Target, translation initiation factor IF-1: MAKDDVIEVDGKVVDTMPNAMFTVELENGHQVLATISGKIRKNYIRILPGDKVQVELSPYDLTRGRITYRFK

Starting binder, a nanobody: QVQLVESGGGLVQAGGSLRLSCAASGFTFEVIAMAWYRQAPGKEREWVAAIIPVLGITRYADSVKGRFTISRDNAKNTVYLQMNSLKPEDTAVYYCNVKELIAPFVQYDYWGQGTQVTVSA

The two are predicted to dock like this:
Amino acid sequence: MAKDDVIEVDGKVVDTMPNAMFTVELENGHQVLATISGKIRKNYIRILPGDKVQVELSPYDLTRGRITYRFK
Amino acid sequence: QVQLVESGGGLVQAGGSLRLSCAASGFTFEVIAMAWYRQAPGKEREWVAAIIPVLGITRYADSVKGRFTISRDNAKNTVYLQMNSLKPEDTAVYYCNVKELIAPFVQYDYWGQGTQVTVSA
Repeated sequence: MAKDDVIEVDGKVVDTMPNAMFTVELENGHQVLATISGKIRKNYIRILPGDKVQVELSPYDLTRGRITYRFK
Repeated sequence: QVQLVESGGGLVQAGGSLRLSCAASGFTFEVIAMAWYRQAPGKEREWVAAIIPVLGITRYADSVKGRFTISRDNAKNTVYLQMNSLKPEDTAVYYCNVKELIAPFVQYDYWGQGTQVTVSA
């Protein structure tokens, strides 16, 4: 799957889970289980409930994503 | 019982058109996406087009953009693939796929039996 096939969406972190996983609610109410990107991890960006984030989804599994950016 | 019934495949000359249909029924939970995939002999199954109602979007593979259109009939839960300007490279078995959200964060994929599309030079 090429980079251009990912679906970028915005959402809000609702909950944290074990193993650096997060529940993210998208603006349409859909919830996904997300990990963090290597960029987020390398820059020691903390992700907390209430944070607004950008998530990458695959069209192959719409319940899973990867947080790539934290908005201020 | 979940049922996916594809139809509309066949033999067509290059430059021609076909319209595929997939009648979907029997889901217990929310349908979060409906899509078409295709598989040519000796190749891996590839994604072609999707309607993703849970996100309010439609997406196409680069190879079919501008030629194929996915749509659906909300009243009958039927998804269509309008295929225009067909090329021999589009020859494949086309599969209907439906994604059901069966539990929090758990997606299940249903597949039709496929319909053959053959595009002659």

The site spans strand residues of the target, including Ile7, Thr23, His30 to Leu33 and Arg64, and nearby loops, notably those carrying Asn28 and Pro59 to Thr63. The nanobody meets it with all three CDR loops and part of its framework. Numbering runs sequentially along each chain, not by an antibody scheme.

All structures and binding outcomes here are computed predictions, not measurements. Each variant makes its swaps in the binder and is compared with the template, the best design so far.

## Positions 52 and 107

How does p.Ile52Asp/p.Gln107Ala affect the bound state? It is predicted to be greatly destabilised, with no reliable pose. In the template, CDR2's Ile52 rests against target Leu62, while CDR3's Gln107 hydrogen-bonds to the backbone of target Tyr60 and Leu62 and lies against Asp61. Aspartate brings charge to a hydrophobic contact, and alanine has no side-chain hydrogen bonds to offer. Either could be responsible.

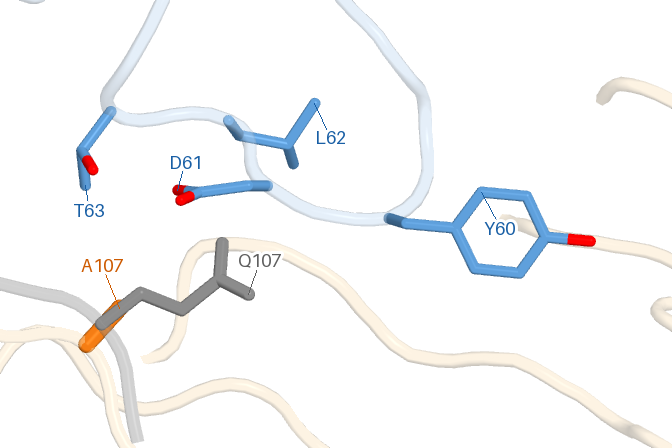
p.Gln107Ala laid onto the earlier pose by target Tyr60 to Thr63, with the old side chain gray, the new one orange and target residues blue. These views use one predicted model apiece and draw its polar contacts as dashes; some don't hold up in repeat predictions, and the text doesn't count them.

## Positions 105 and 107

What is the expected effect of p.Phe105Gln/p.Gln107Asn? Binding should diminish sharply, and the model finds no convincing complex. CDR3's Phe105 normally sits against target Thr23, Gln31, Val32 and Leu33, with backbone hydrogen bonds to Thr63 and Arg64. Glutamine probably covers this patch poorly, and the shorter asparagine at 107 may not reach the target's backbone.

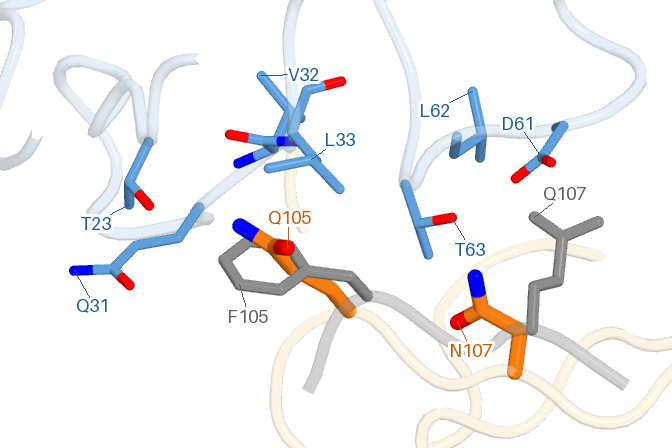
p.Phe105Gln/p.Gln107Asn overlaid on the earlier pose, with target Thr23, Gln31 to Leu33 and Asp61 to Thr63.

## Positions 57 and 107

Does p.Ile57Phe/p.Gln107Asn favour binding or disfavour it? The prediction strongly disfavours it, giving no dependable pose. CDR2's Ile57 lies against target Ile7, where a rigid ring may be too bulky. Shortening Gln107 again puts its hydrogen bonds at risk, though the two effects cannot be separated.

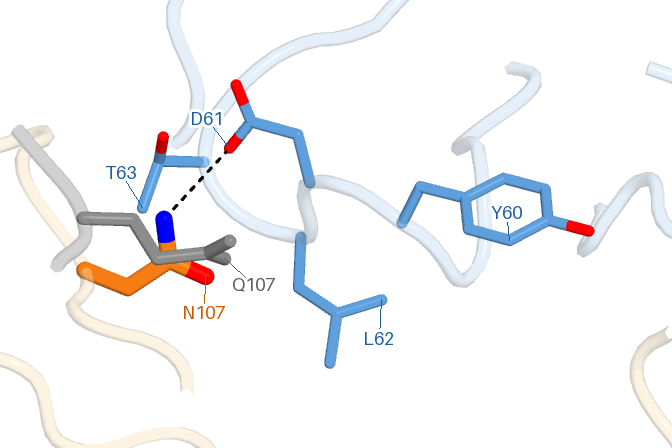
p.Gln107Asn beside target Tyr60 to Thr63.

## Positions 99 and 101

Is p.Lys99Asp/p.Leu101Lys tolerated without loss of affinity? No, a large loss is predicted, and the binder's placement becomes uncertain. In the template's CDR3, Lys99 lies against target Tyr60 and hydrogen-bonds to its backbone, while Leu101 only grazes Thr63. Aspartate lacks lysine's reach and donor group, and its charge may be unwelcome near target Asp61. The new lysine could also contribute.

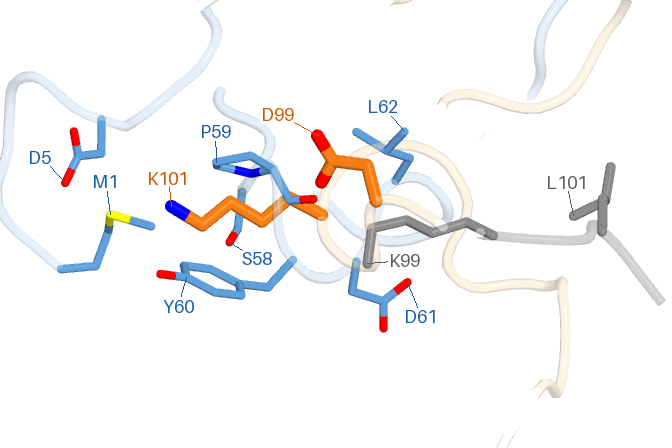
p.Lys99Asp/p.Leu101Lys placed on the earlier pose, with target Met1, Asp5 and Ser58 to Leu62.

## Position 108

Would p.Tyr108Lys hurt how the binder sticks? No, it is predicted to help, and this variant becomes the template. Neither side chain at this CDR3 position keeps a steady hold on the target, so contacts do not explain the gain. An effect on loop shape or overall charge is possible.

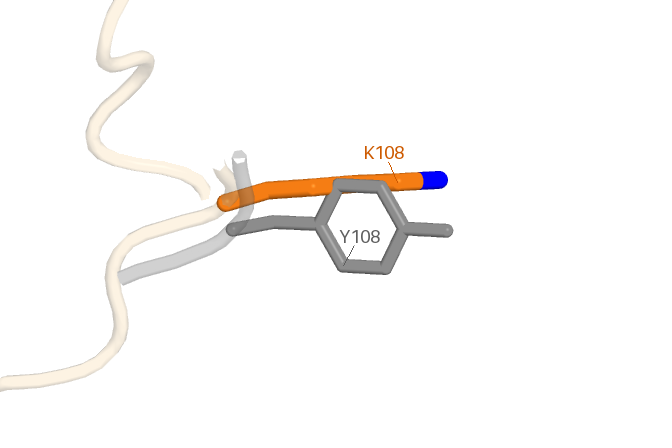
p.Tyr108Lys, with no target residue close enough to draw.

## Positions 54 and 104

How does p.Val54Thr/p.Pro104Leu change engagement with the target? It strengthens the modelled engagement, and both swaps join the template. CDR2's Val54 made a backbone hydrogen bond to target Asn28 and leaned on His30. Threonine, similar in size but bearing a hydroxyl, both hydrogen-bonds to Asn28 and nestles against it. In CDR3, Leu104 brushes target Gln31, where proline had no lasting contact.

Elsewhere, binder Glu30 gains a hydrogen bond to target His30, binder Ile32 settles against that histidine, and framework Tyr37 bonds to the backbone of target Pro59. The interface seems to adjust as a whole, and neither swap can take sole credit.

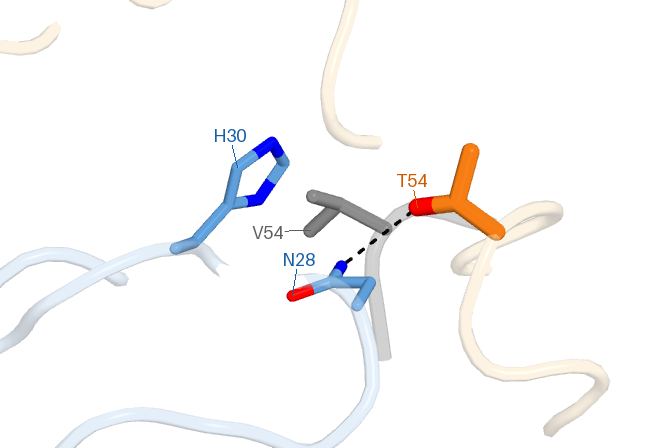
p.Val54Thr by target Asn28 and His30, with the old binder laid onto the new pose.

## Positions 33 and 59

What does p.Ala33Leu/p.Arg59Lys do to the bound state? It is predicted to destabilise it. CDR1's Leu33 presses on target Leu62, which alanine hardly reached. In CDR2, Lys59 keeps arginine's contact with target Ile7 but drops its hydrogen bond to the Glu8 backbone.

Binder Ile52 gains contact with target Ile7, and Lys99 with Tyr60, including a hydrogen bond. However, framework Tyr37 loses its bond to target Pro59, and Trp47 loses both its Ile7 contact and its backbone bond to Tyr60. The added packing apparently does not repay these losses.

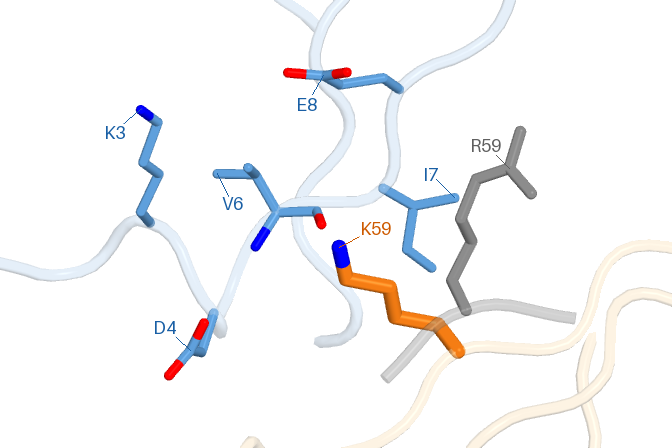
p.Arg59Lys near target Lys3, Asp4 and Val6 to Glu8.

## Positions 30 and 109

What should be expected of p.Glu30Asn/p.Asp109Leu? It is expected to diminish binding. CDR1's Glu30 touches and hydrogen-bonds to target His30, whereas asparagine makes no stable contact. In CDR3, Leu109 gives up aspartate's faint touch on target Tyr60, and binder Ile52 also slips off target Leu62. Two negative charges disappear as well, so the cause remains open.

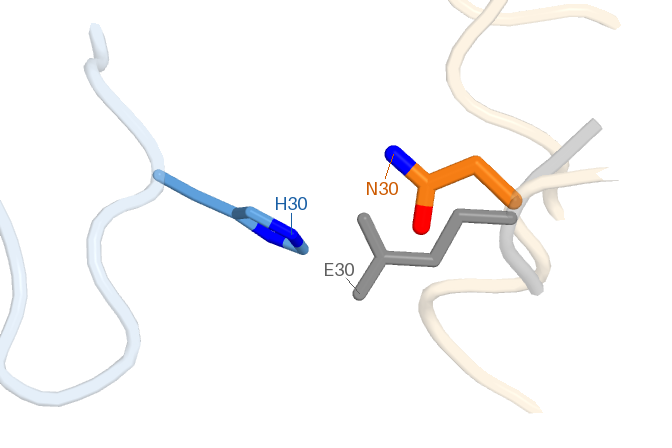
p.Glu30Asn next to target His30.

## Positions 29 and 102

Is binding favoured or disfavoured by p.Phe29Gly/p.Ile102Pro? The model favours it, and both swaps are carried into the template. Neither position holds the target before or after, and binder Lys99 even loses a hydrogen bond to the backbone of target Pro59. Contacts therefore offer no explanation. Glycine may loosen CDR1 and proline may stiffen CDR3, but that is conjecture.

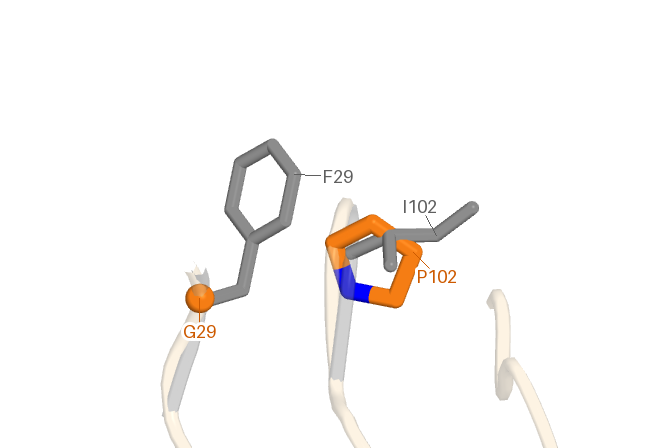
p.Phe29Gly/p.Ile102Pro, with no target residue near enough to show.

## Positions 105 and 109

Can the binder take p.Phe105Asp/p.Asp109Tyr without losing affinity? No, predicted affinity falls steeply and no credible pose emerges. A small charged group replaces the ring that covers target Thr23 and Gln31 to Leu33, probably a poor trade beside hydrophobic side chains. The bulky tyrosine at 109, where aspartate only skims target Tyr60, may add to the cost.

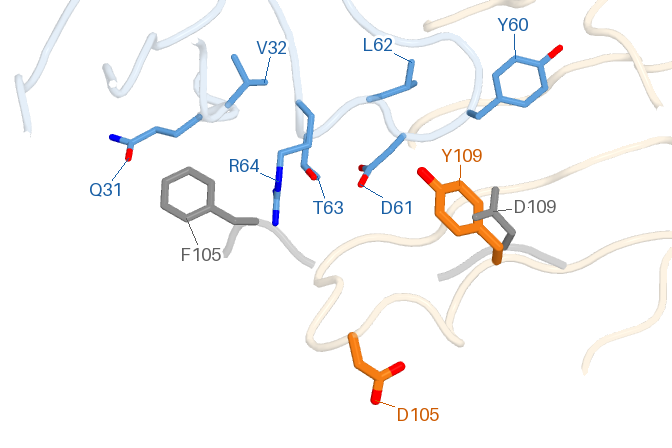
p.Phe105Asp/p.Asp109Tyr set on the earlier pose, with target Gln31, Val32 and Tyr60 to Arg64.

## Positions 55 and 106

Would p.Leu55Thr/p.Val106Thr harm binding? Yes, it is predicted to hurt badly, leaving the complex ill defined. CDR2's Leu55 now lies along target Leu26, Glu27 and Asn28, and CDR3's Val106 just reaches Thr63. Both swaps add polarity. The shorter side chain at 55 has more packing to lose, making it the likelier culprit, though it is not tested alone.

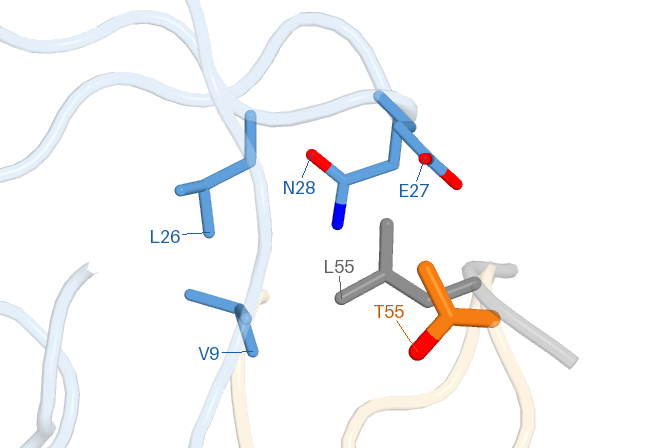
p.Leu55Thr with target Val9 and Leu26 to Asn28.

## Positions 52 and 105

How would p.Ile52Lys/p.Phe105Tyr alter engagement? It greatly weakens predicted engagement, and no trustworthy pose remains. Binder Ile52 lightly touches target Ile7, Asn28 and Leu62, largely hydrophobic company for a lysine. Tyrosine keeps the ring at 105 but adds a hydroxyl that needs room and a partner. Because the swaps come together, tyrosine's own effect is unknown.

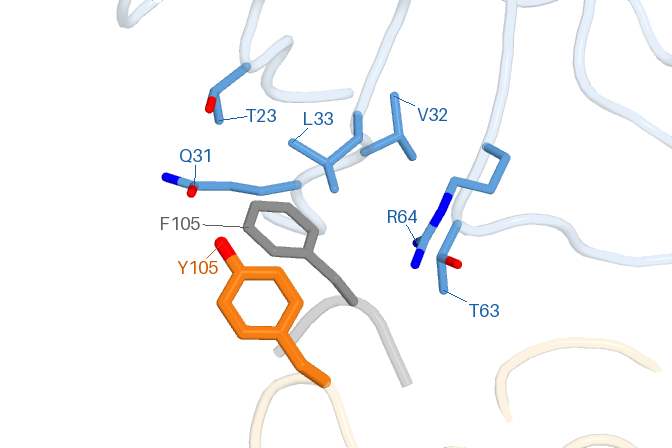
p.Phe105Tyr superimposed on the earlier pose, among target Thr23, Gln31 to Leu33, Thr63 and Arg64.

## Positions 99 and 105

How does the bound state respond to p.Lys99Leu/p.Phe105Leu? It is heavily destabilised in the model. Leu99 preserves lysine's contact with target Leu62, but Leu105 keeps none of phenylalanine's contacts steadily. Binder Gln107 also loses its bond to the target Tyr60 backbone and its contact with Asp61, and framework Ala61 leaves target Asp5. This suggests that hydrophobicity alone is insufficient at 105, although the swap at 99 may share the blame.

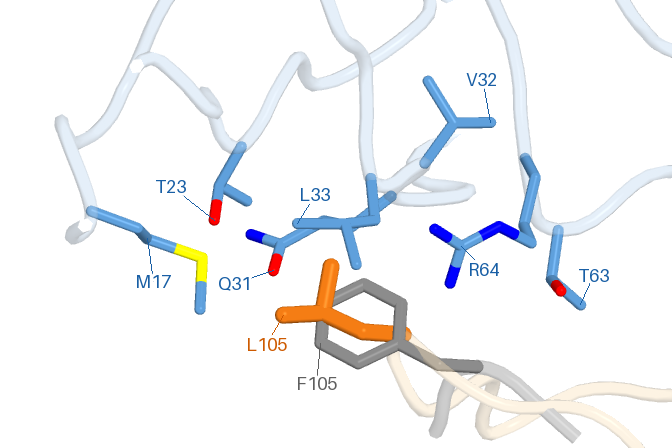
p.Phe105Leu with target Met17, Thr23, Gln31 to Leu33, Thr63 and Arg64.

## Positions 55 and 109

What effect is expected from p.Leu55Asn/p.Asp109Gly? Binding is expected to drop severely, with no settled pose. Asparagine is close to leucine in size but polar, so it may sit poorly against target Leu26 and its neighbours. Glycine at 109 removes a marginal contact with target Tyr60 and could also make CDR3 floppier.

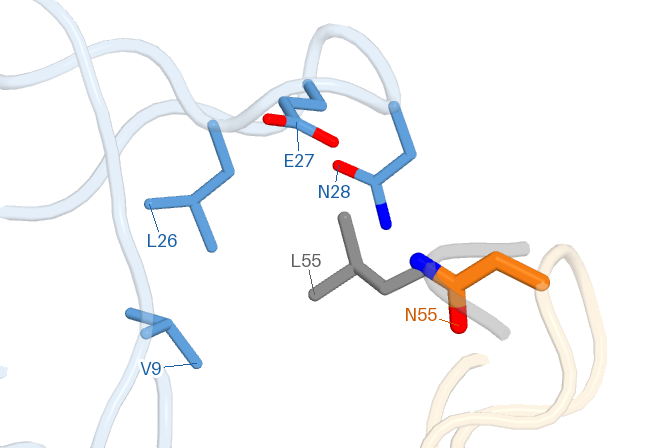
p.Leu55Asn laid over the earlier pose, by target Val9 and Leu26 to Asn28.

## Position 30

Does p.Glu30Asp work for binding or against it? Neither, it seems: predicted binding is about the same, and the template keeps Glu30. The shorter aspartate retains the charge but loses both the hydrogen bond and the packing with target His30. That contact thus looks dispensable. The earlier decline with p.Glu30Asn/p.Asp109Leu more plausibly reflects lost charge or the swap at 109.

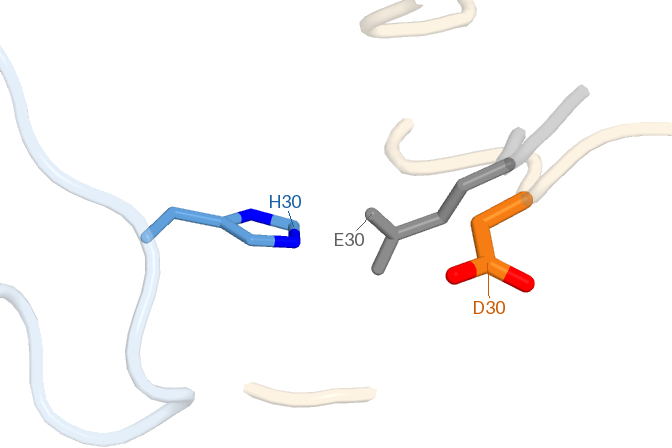
p.Glu30Asp beside target His30.

## Position 105

Is p.Phe105Met tolerated with affinity intact? No, predicted affinity is lower. Methionine still meets target Gln31 and Val32, but the contacts with Thr23 and Leu33 go, as do the backbone hydrogen bonds to Thr63 and Arg64. This single swap suggests that the broad, rigid ring both covers the patch and helps hold the binder's backbone in place.

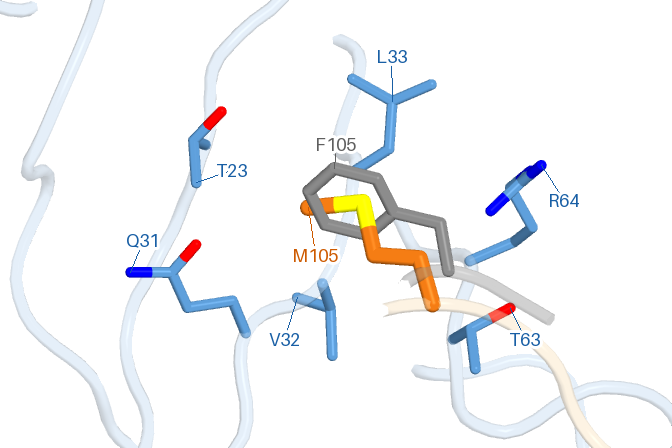
p.Phe105Met among target Thr23, Gln31 to Leu33, Thr63 and Arg64.

## Position 52

Would p.Ile52Asp hurt the binder's grip? Yes, it is predicted to hurt greatly, and the model cannot place the binder with assurance. Isoleucine's contacts with target Ile7, Asn28 and Leu62 are light, yet a carboxylate here would probably be shielded from water without a compensating charge. That reading also fits both earlier paired variants that put a charge at 52.

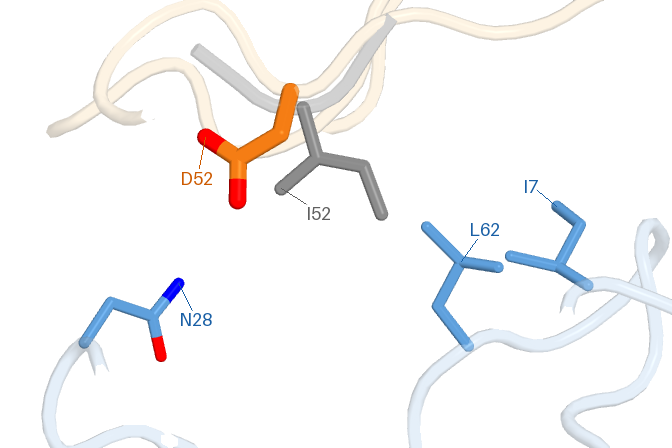
p.Ile52Asp positioned on the earlier pose, near target Ile7, Asn28 and Leu62.

## The resulting design

The best design carries p.Phe29Gly/p.Val54Thr/p.Ile102Pro/p.Pro104Leu/p.Tyr108Lys. It is predicted to bind far better than the starting nanobody, with a confidently modelled interface.

Its sequence: QVQLVESGGGLVQAGGSLRLSCAASGFTGEVIAMAWYRQAPGKEREWVAAIIPTLGITRYADSVKGRFTISRDNAKNTVYLQMNSLKPEDTAVYYCNVKELPALFVQKDYWGQGTQVTVSA

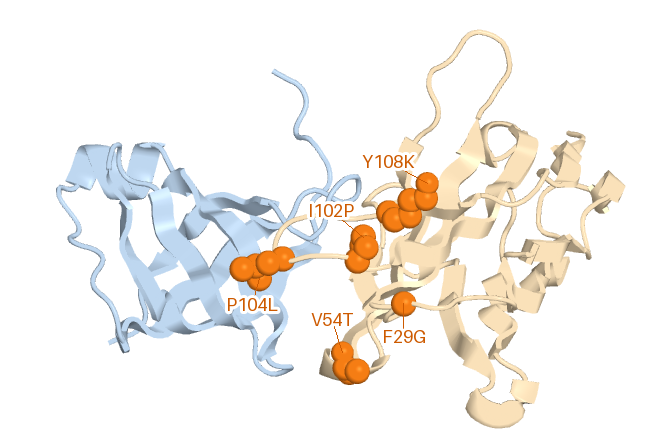
The whole final complex, with the target pale blue, the binder pale orange and side chains that differ from the start as orange spheres.

## What this target wants

The predictions favour phenylalanine at binder position 105, covering target Thr23 and Gln31 to Leu33, and an uncharged, hydrophobic residue at 52. Single swaps support both preferences.

Paired swaps suggest keeping a hydrophobic Leu55 against target Leu26 to Asn28, a long Gln107 to reach the backbone of target Tyr60 and Leu62, and Arg59 to bond with the Glu8 backbone. Lys99 and Asp109 are also safer left alone, while the small, polar Thr54 appears to suit target Asn28. Framework Tyr37 and Trp47, never swapped, supply aromatic packing and hydrogen bonds around target Pro59 and Tyr60. Position 30 accepts either acidic residue.

The predicted gains come from swaps at 54 and at loop positions with little or no target contact. The models argue against charge at 52, smaller or more flexible residues at 105 and, less certainly, polar residues at 55 or shorter ones at 107.